Nanobody design against an LpdD-like chaperone-like protein

The surface covered by this nanobody had two parts: a basic, proline-containing loop, and a largely nonpolar patch where two helices meet a turn between strands. It belonged to an LpdD-like chaperone-like domain-containing protein from Bacillota. All structures and binding outcomes here were computed, and none was measured.

Target sequence: MREEIVFTCGEGRLGIQVQAILTGDGVAVFLTGGEKPHVGGVAMSVPRHPRTASGQRPQTWVTPRSGHRDSDVATLVAEQLCRETGCCAAVIAGIHIDRASRQEIDALVQNSLEAARLLADRIKQIVEIEHA

Starting nanobody, numbered sequentially rather than by an antibody scheme: QVQLVESGGGLVQAGDSLRLSCAASGRTSGVYYMGWFRQAPGKERERVASINTLFGNTDYADSVKGRFTISRDNAKRTLYLQMNTLKPEDTAVYYCAATDSDYEDYWGQGTQVTVSS

Co-folded model of the target and the binder:
Amino acid sequence: MREEIVFTCGEGRLGIQVQAILTGDGVAVFLTGGEKPHVGGVAMSVPRHPRTASGQRPQTWVTPRSGHRDSDVATLVAEQLCRETGCCAAVIAGIHIDRASRQEIDALVQNSLEAARLLADRIKQIVEIEHA
Amino acid sequence: QVQLVESGGGLVQAGDSLRLSCAASGRTSGVYYMGWFRQAPGKERERVASINTLFGNTDYADSVKGRFTISRDNAKRTLYLQMNTLKPEDTAVYYCAATDSDYEDYWGQGTQVTVSS
């Protein structure tokens, strides 16, 4: 399976664009937003088994870039996608607004998380139709 | 919020087949992982087989590949484990397990499988 999903969450300079490719066992996502899209951070989250020992977490690998918070967003989105779909999720994030206020940063993070939720829902719809 | 109930365990002879069932109820729409685990006396619980309930891809422990098959009936919300060519070392309590989108794990109470020589 190889399905392409593209949409935007949020409006104006606070909008988050999602470009995703769905595979048979995972999703690859480019998450961009703001005024200066770029490659700011990368995270990959893989599904885990039910815990047989206390304290285990989903396995997530992160490649940060100095001076960028995009790896934090990539991590959050990858973990949410993995959690909601049970598949491997690789996320590249590049979100930038010059001199963003705290409120604008918070909005970008919230729009990114909403984008993850919408993407997960879209993945479920696509896969459920194919398995019908 | 998800309840799992296993059935189908029992006493069989080596070489026999057995099918385990796991009925899932409650808020199962959020469950994206289901699997079978087993625990033999004196050993740690180990994963036997798993399935992604959305994508349908499966994975197996090496010790059971080619002999065991995991499958799911979406309409009945039931997970199965078909166990063929059973060996005494397959003797264990078998547990159904699931994980939902909130990373909550759910376990059944287990069903005993005993394979005699």

At the start, binder Tyr33, Phe37, Ala97 and Trp107 surrounded target Pro50 in the loop, and binder Asp105 formed a salt bridge with target Arg48. Binder Leu54 and Phe55, in CDR2, covered the nonpolar patch. Each trial altered the working design, the best one up to that point.

In trial 1, p.Phe55Ile with p.Asp105Thr was predicted to reduce affinity relative to the starting design, and was dropped. Phe55 had lain against target Leu22, Gly24, Asp25, Cys87, Ile123 and Val127, while Asp105 in CDR3 had held target Arg48 and the backbone of Arg51. The variant could not be placed reliably, so either the lost charge or the branched isoleucine might have been responsible.

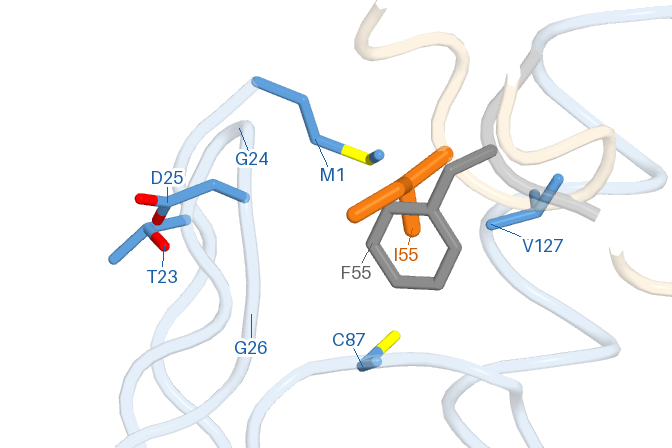
p.Phe55Ile near target Gly24, Asp25, Cys87 and Val127, with the old side chain gray, the new one orange and target residues blue. Here and below, any dashes link polar atoms that lie close in one sampled model; a bond that most other predictions lack is treated as absent in the text.

In trial 2, the p.Gly56Ser variant roughly kept its predicted affinity and was not adopted. This CDR2 glycine had no consistent target contact, and serine only grazed target His131, apparently too little to matter.

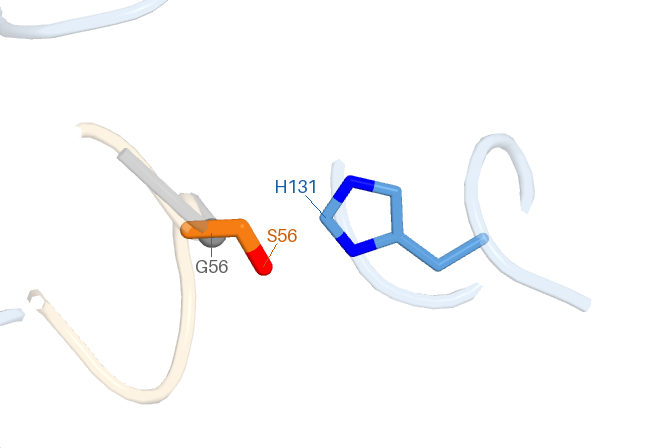
p.Gly56Ser beside target His131.

In trial 3, p.Tyr32Gln with p.Asn52Tyr probably left the binder holding on more tightly, as modelled, and both entered the working design. Gln32 in CDR1 kept the tyrosine's contact with target Gly86 and added a hydrogen bond to the backbone of target Arg83, a natural partner for a flexible amide. Tyr52 in CDR2 exchanged the asparagine's bond to the Gly86 backbone for contact with target Pro47. Binder Leu54 lost a backbone bond to target His131, and Phe55 left target Leu22 and Ile123. The new contacts seemingly outweighed these losses, though neither substitution was tested alone.

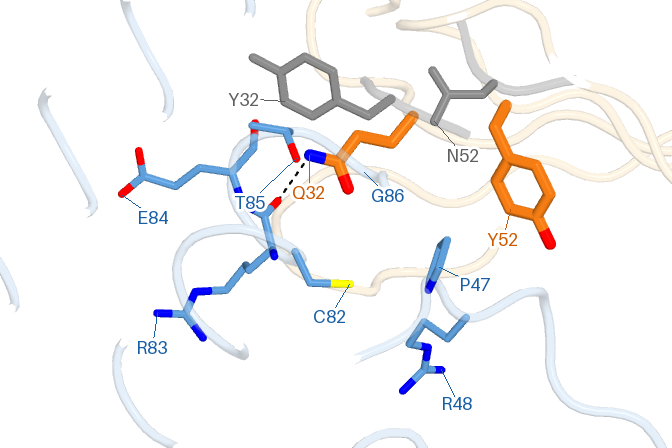
p.Tyr32Gln and p.Asn52Tyr with target Pro47, Arg83 and Gly86.

What p.Phe55Ala and p.Asn57Ser did in trial 4 was sharply reduce predicted binding, and both were discarded. Phe55 had covered the target's Gly24–Gly26 turn, Met1, Cys87 and Val127, and Asn57 had rested against target Asp25. No dependable complex emerged. Shortening both CDR2 side chains plausibly left this patch underfilled.

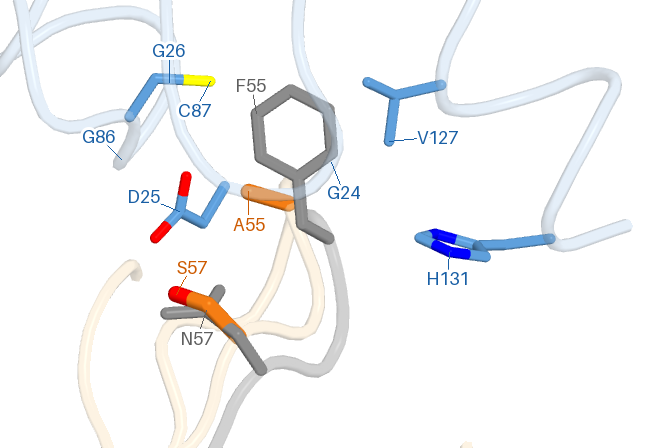
p.Phe55Ala and p.Asn57Ser near target Gly24, Asp25, Cys87 and Val127.

In trial 5, p.Phe55Leu was predicted to enhance affinity over the working design, and was carried forward. Leucine kept target Met1, Gly24, Asp25 and Cys87, gave up Gly26 and Val127, and reached Leu22. Neighboring binder Leu54 also gained target Cys87. A smaller but still hydrophobic side chain may have let both residues settle better than the rigid ring had.

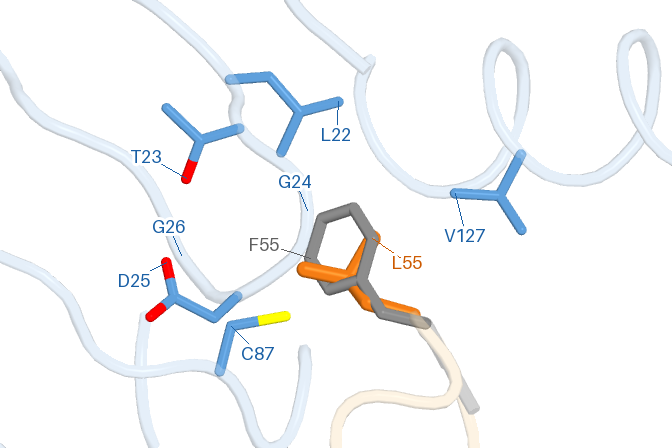
p.Phe55Leu among target Leu22, Gly24, Asp25 and Cys87.

In trial 6, the variant with p.Asn57Lys and p.Asp105Ile lost much of its predicted affinity and was set aside. Asn57 had touched target Asp25, and Asp105 had touched target Pro50; the replacements could not be positioned with confidence. As in trial 1, an acidic residue had been removed beside the target's arginine-bearing loop, a possible cause that the second substitution again obscured.

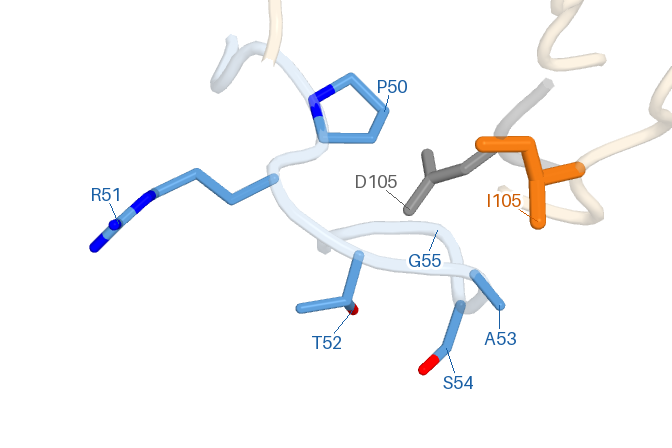
p.Asp105Ile beside target Pro50, Arg51 and Thr52.

In trial 7, p.Ala98Phe, p.Thr99Ala and p.Tyr103Gln together probably tightened binding, going by the prediction, and all three CDR3 substitutions were kept. Phe98 only skimmed target Pro50, as alanine had. Ala99 sat against that proline, where threonine had merely brushed it and His49. Tyr103 had leaned on target Arg48, and Gln103 added side-chain and backbone hydrogen bonds to it. A close nonpolar fit at the proline and a polar partner for the arginine both made chemical sense, but their contributions could not be separated.

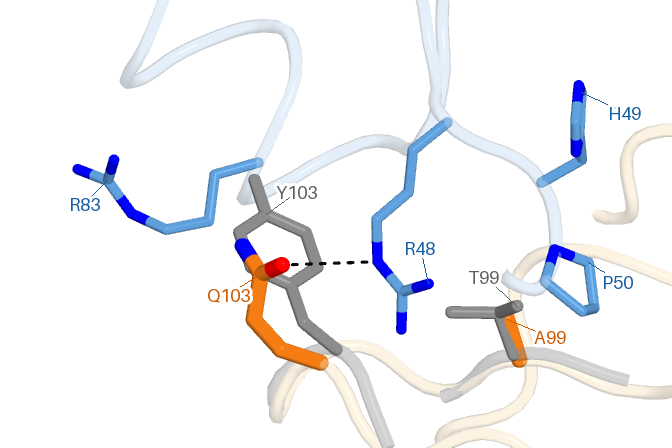
p.Tyr103Gln and p.Thr99Ala with target Arg48, His49 and Pro50.

The effect of p.Leu54Val in trial 8 was a large drop in predicted binding, so leucine stayed. It had bridged target Thr85, Cys87, Lys124 and Val127, whereas valine reached only Thr85. One carbon shorter and branched nearer the backbone, valine seemed unable to span the space between the helices.

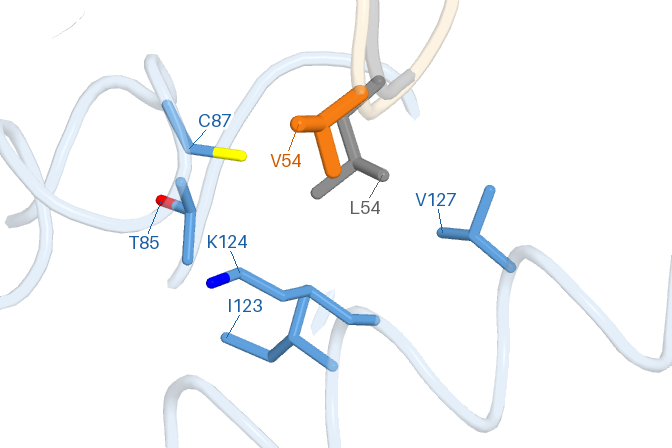
p.Leu54Val among target Thr85, Cys87, Lys124 and Val127.

In trial 9, p.Glu104Asp was predicted to preserve the affinity of the working design, which remained unchanged. Glutamate at this CDR3 position had hardly met target Arg48, while Asp104 hydrogen-bonded to it through the binder backbone. The charge was conserved, and the added bond brought no evident benefit.

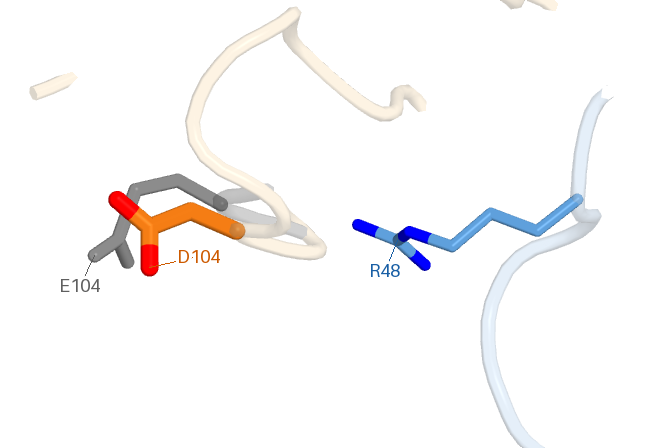
p.Glu104Asp beside target Arg48.

In trial 10, the variant carrying p.Tyr33Phe and p.Leu54Pro lost a great deal of predicted affinity and was not kept. Phe33 in CDR1 retained the tyrosine's contacts with target His49 and Pro50, and binder Tyr52 gained a hydrogen bond and packing with His49. Pro54, however, touched only target Val127. Its short, backbone-constraining ring was the likelier cause, although it was not tested alone.

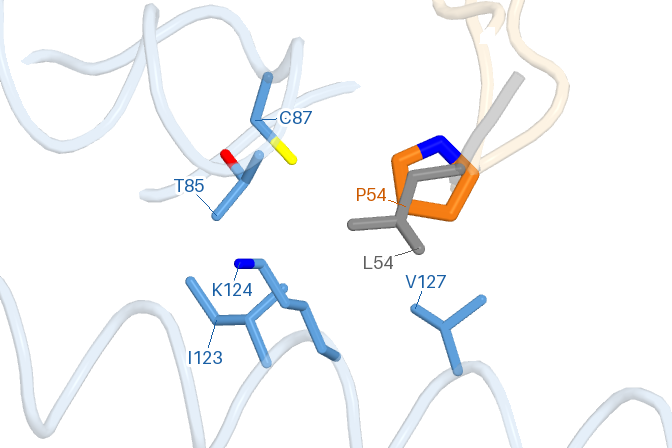
p.Leu54Pro near target Thr85, Cys87, Lys124 and Val127.

In trial 11, p.Leu54Tyr probably left the binder much weaker, as computed, and was rejected. The leucine's fit between the target helices gave way to an uncertain binding arrangement. A bulky ring with a polar tip may have been hard to accommodate there.

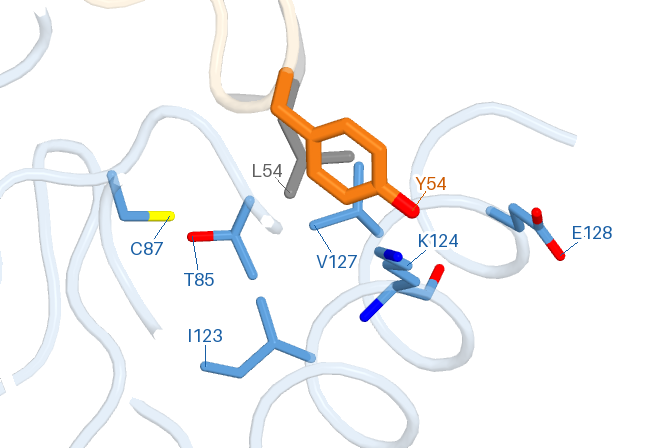
p.Leu54Tyr near target Thr85, Cys87, Lys124, Val127 and Glu128.

What p.Leu54Phe did in trial 12 was greatly reduce predicted binding, and it too was dropped. Phenylalanine kept all the leucine's partners and added target Ile123, while binder Gln32 lost target Gly86. These contacts did not explain so large a fall. Taken with valine and tyrosine, the result suggested that the site needed leucine's particular shape.

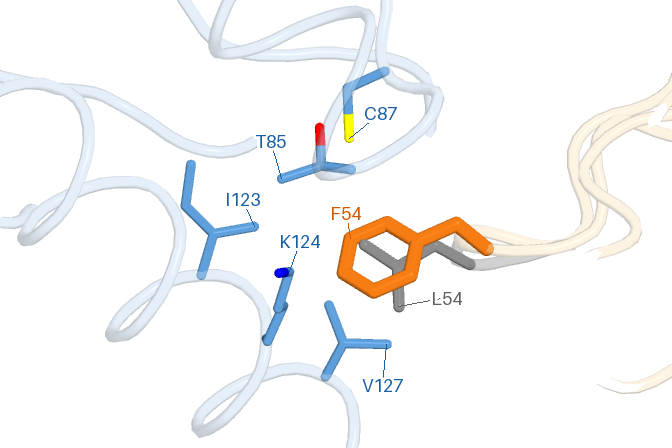
p.Leu54Phe among target Thr85, Cys87, Ile123, Lys124 and Val127.

In trial 13, p.Leu54Val with p.Asn57Lys was predicted to reduce affinity greatly, leaving the working design in place. Valine this time reached target Thr85, Cys87 and Val127, but still missed Lys124. Lys57 added a salt bridge to the asparagine's contact with target Asp25. That charge pair evidently could not offset a substitution already unfavorable by itself.

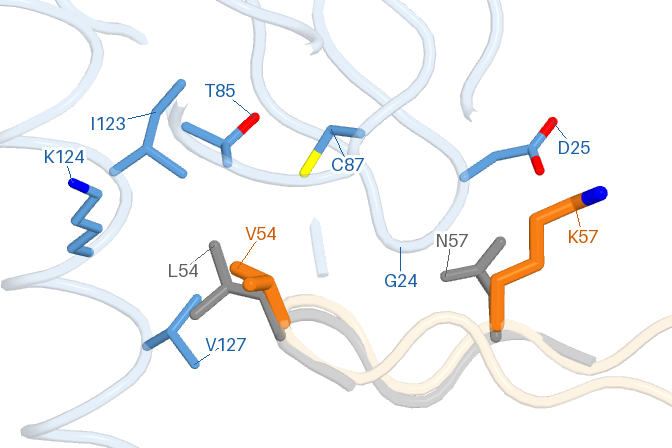
p.Leu54Val and p.Asn57Lys with target Asp25, Thr85, Cys87 and Val127.

In trial 14, the variant with p.Leu54Gln and p.Leu55Arg suffered a large loss of predicted affinity and was discarded. The two leucines had shared target Cys87 and covered Val127 and Leu22 respectively, and their replacements yielded no trustworthy placement. Burying polar and charged groups on this patch would presumably have been costly, even with target Asp25 nearby.

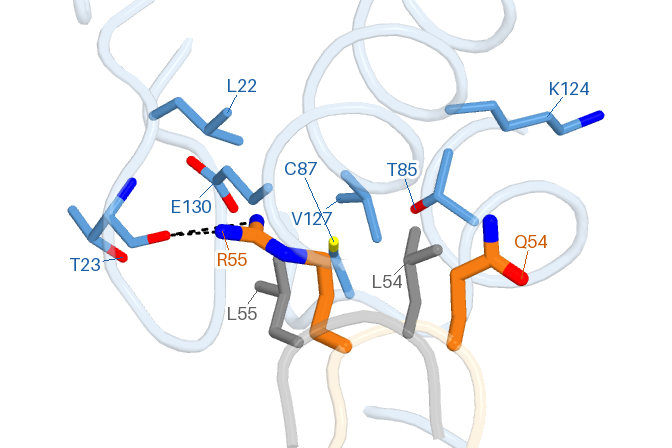
p.Leu55Arg and p.Leu54Gln near target Leu22, Thr85, Cys87 and Val127.

In trial 15, p.Ser50Gly with p.Glu104Asp probably strengthened binding, according to the prediction, and both joined the working design. Neither serine nor glycine at this CDR2 position contacted the target consistently, and Asp104 repeated its backbone bond to target Arg48. Binder Arg47 and Tyr52 both gained hydrogen bonds to target His49, with Tyr52 also lying against it. Since p.Glu104Asp alone had been neutral, the gain likely required Gly50, perhaps because it made room for its neighbors.

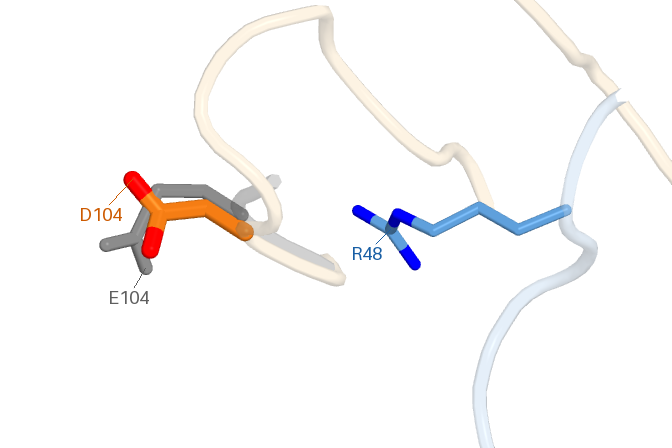
p.Glu104Asp next to target Arg48.

The effect of p.Asn57Arg with p.Asp59Glu in trial 16 was to reduce predicted binding, and neither was retained. Arg57 kept the contact with target Asp25 and added a salt bridge, while Glu59, also in CDR2, lost the aspartate's faint contact with target His49. Binder Tyr52 parted from His49, and Gln103 lost a backbone bond to target Arg51. Loosening at the loop may have outweighed the new charge pair.

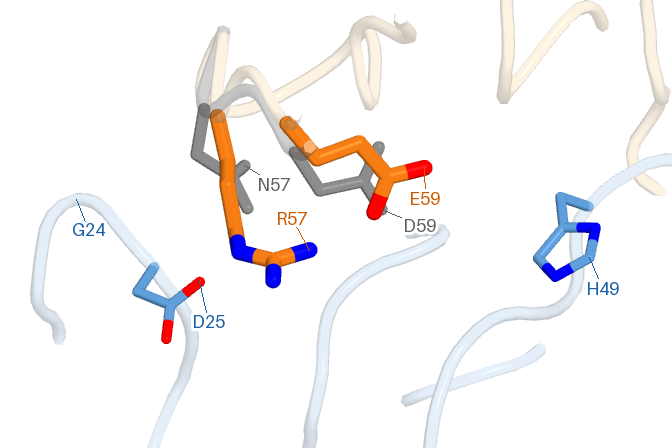
p.Asn57Arg and p.Asp59Glu with target Gly24, Asp25 and His49.

The best design overall came from trial 15, with a confidently modelled interface and predicted binding far better than at the start. It carried p.Tyr32Gln, p.Ser50Gly, p.Asn52Tyr, p.Phe55Leu, p.Ala98Phe, p.Thr99Ala, p.Tyr103Gln and p.Glu104Asp.

Final sequence: QVQLVESGGGLVQAGDSLRLSCAASGRTSGVQYMGWFRQAPGKERERVAGIYTLLGNTDYADSVKGRFTISRDNAKRTLYLQMNTLKPEDTAVYYCAFADSDQDDYWGQGTQVTVSS

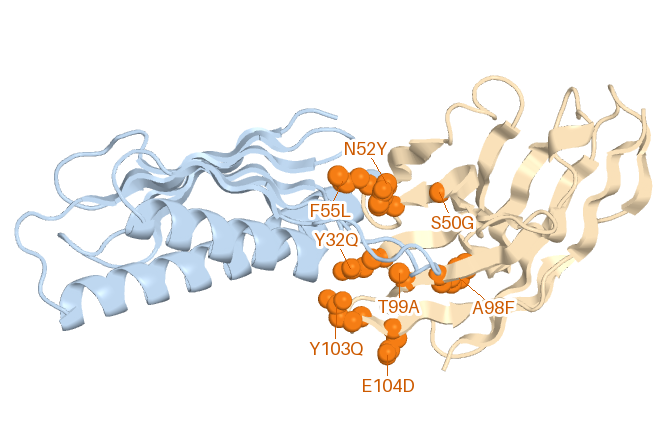
The final complex, with the target pale blue, the binder pale orange and side chains that differ from the start as orange spheres.

On the target's nonpolar patch, the predictions favored leucine at both binder positions 54 and 55. Around target Pro50 they favored an enclosure of aromatic residues (Tyr33, Phe37, Trp107) and small ones (Ala97, Ala99). The preferred design met target Arg48 and Arg51 with salt bridges from Asp105 and backbone bonds from CDR3, target His49 with hydrogen bonds from Arg47 and Tyr52 near a small Gly50, and the target Arg83 backbone with Gln32. The predictions argued most clearly against shorter or aromatic side chains at binder position 54. On evidence from combined substitutions only, they also disfavored polar residues at 54 and 55, alanine or isoleucine at 55, removal of the charge at 105, and a basic residue at 57 opposite target Asp25.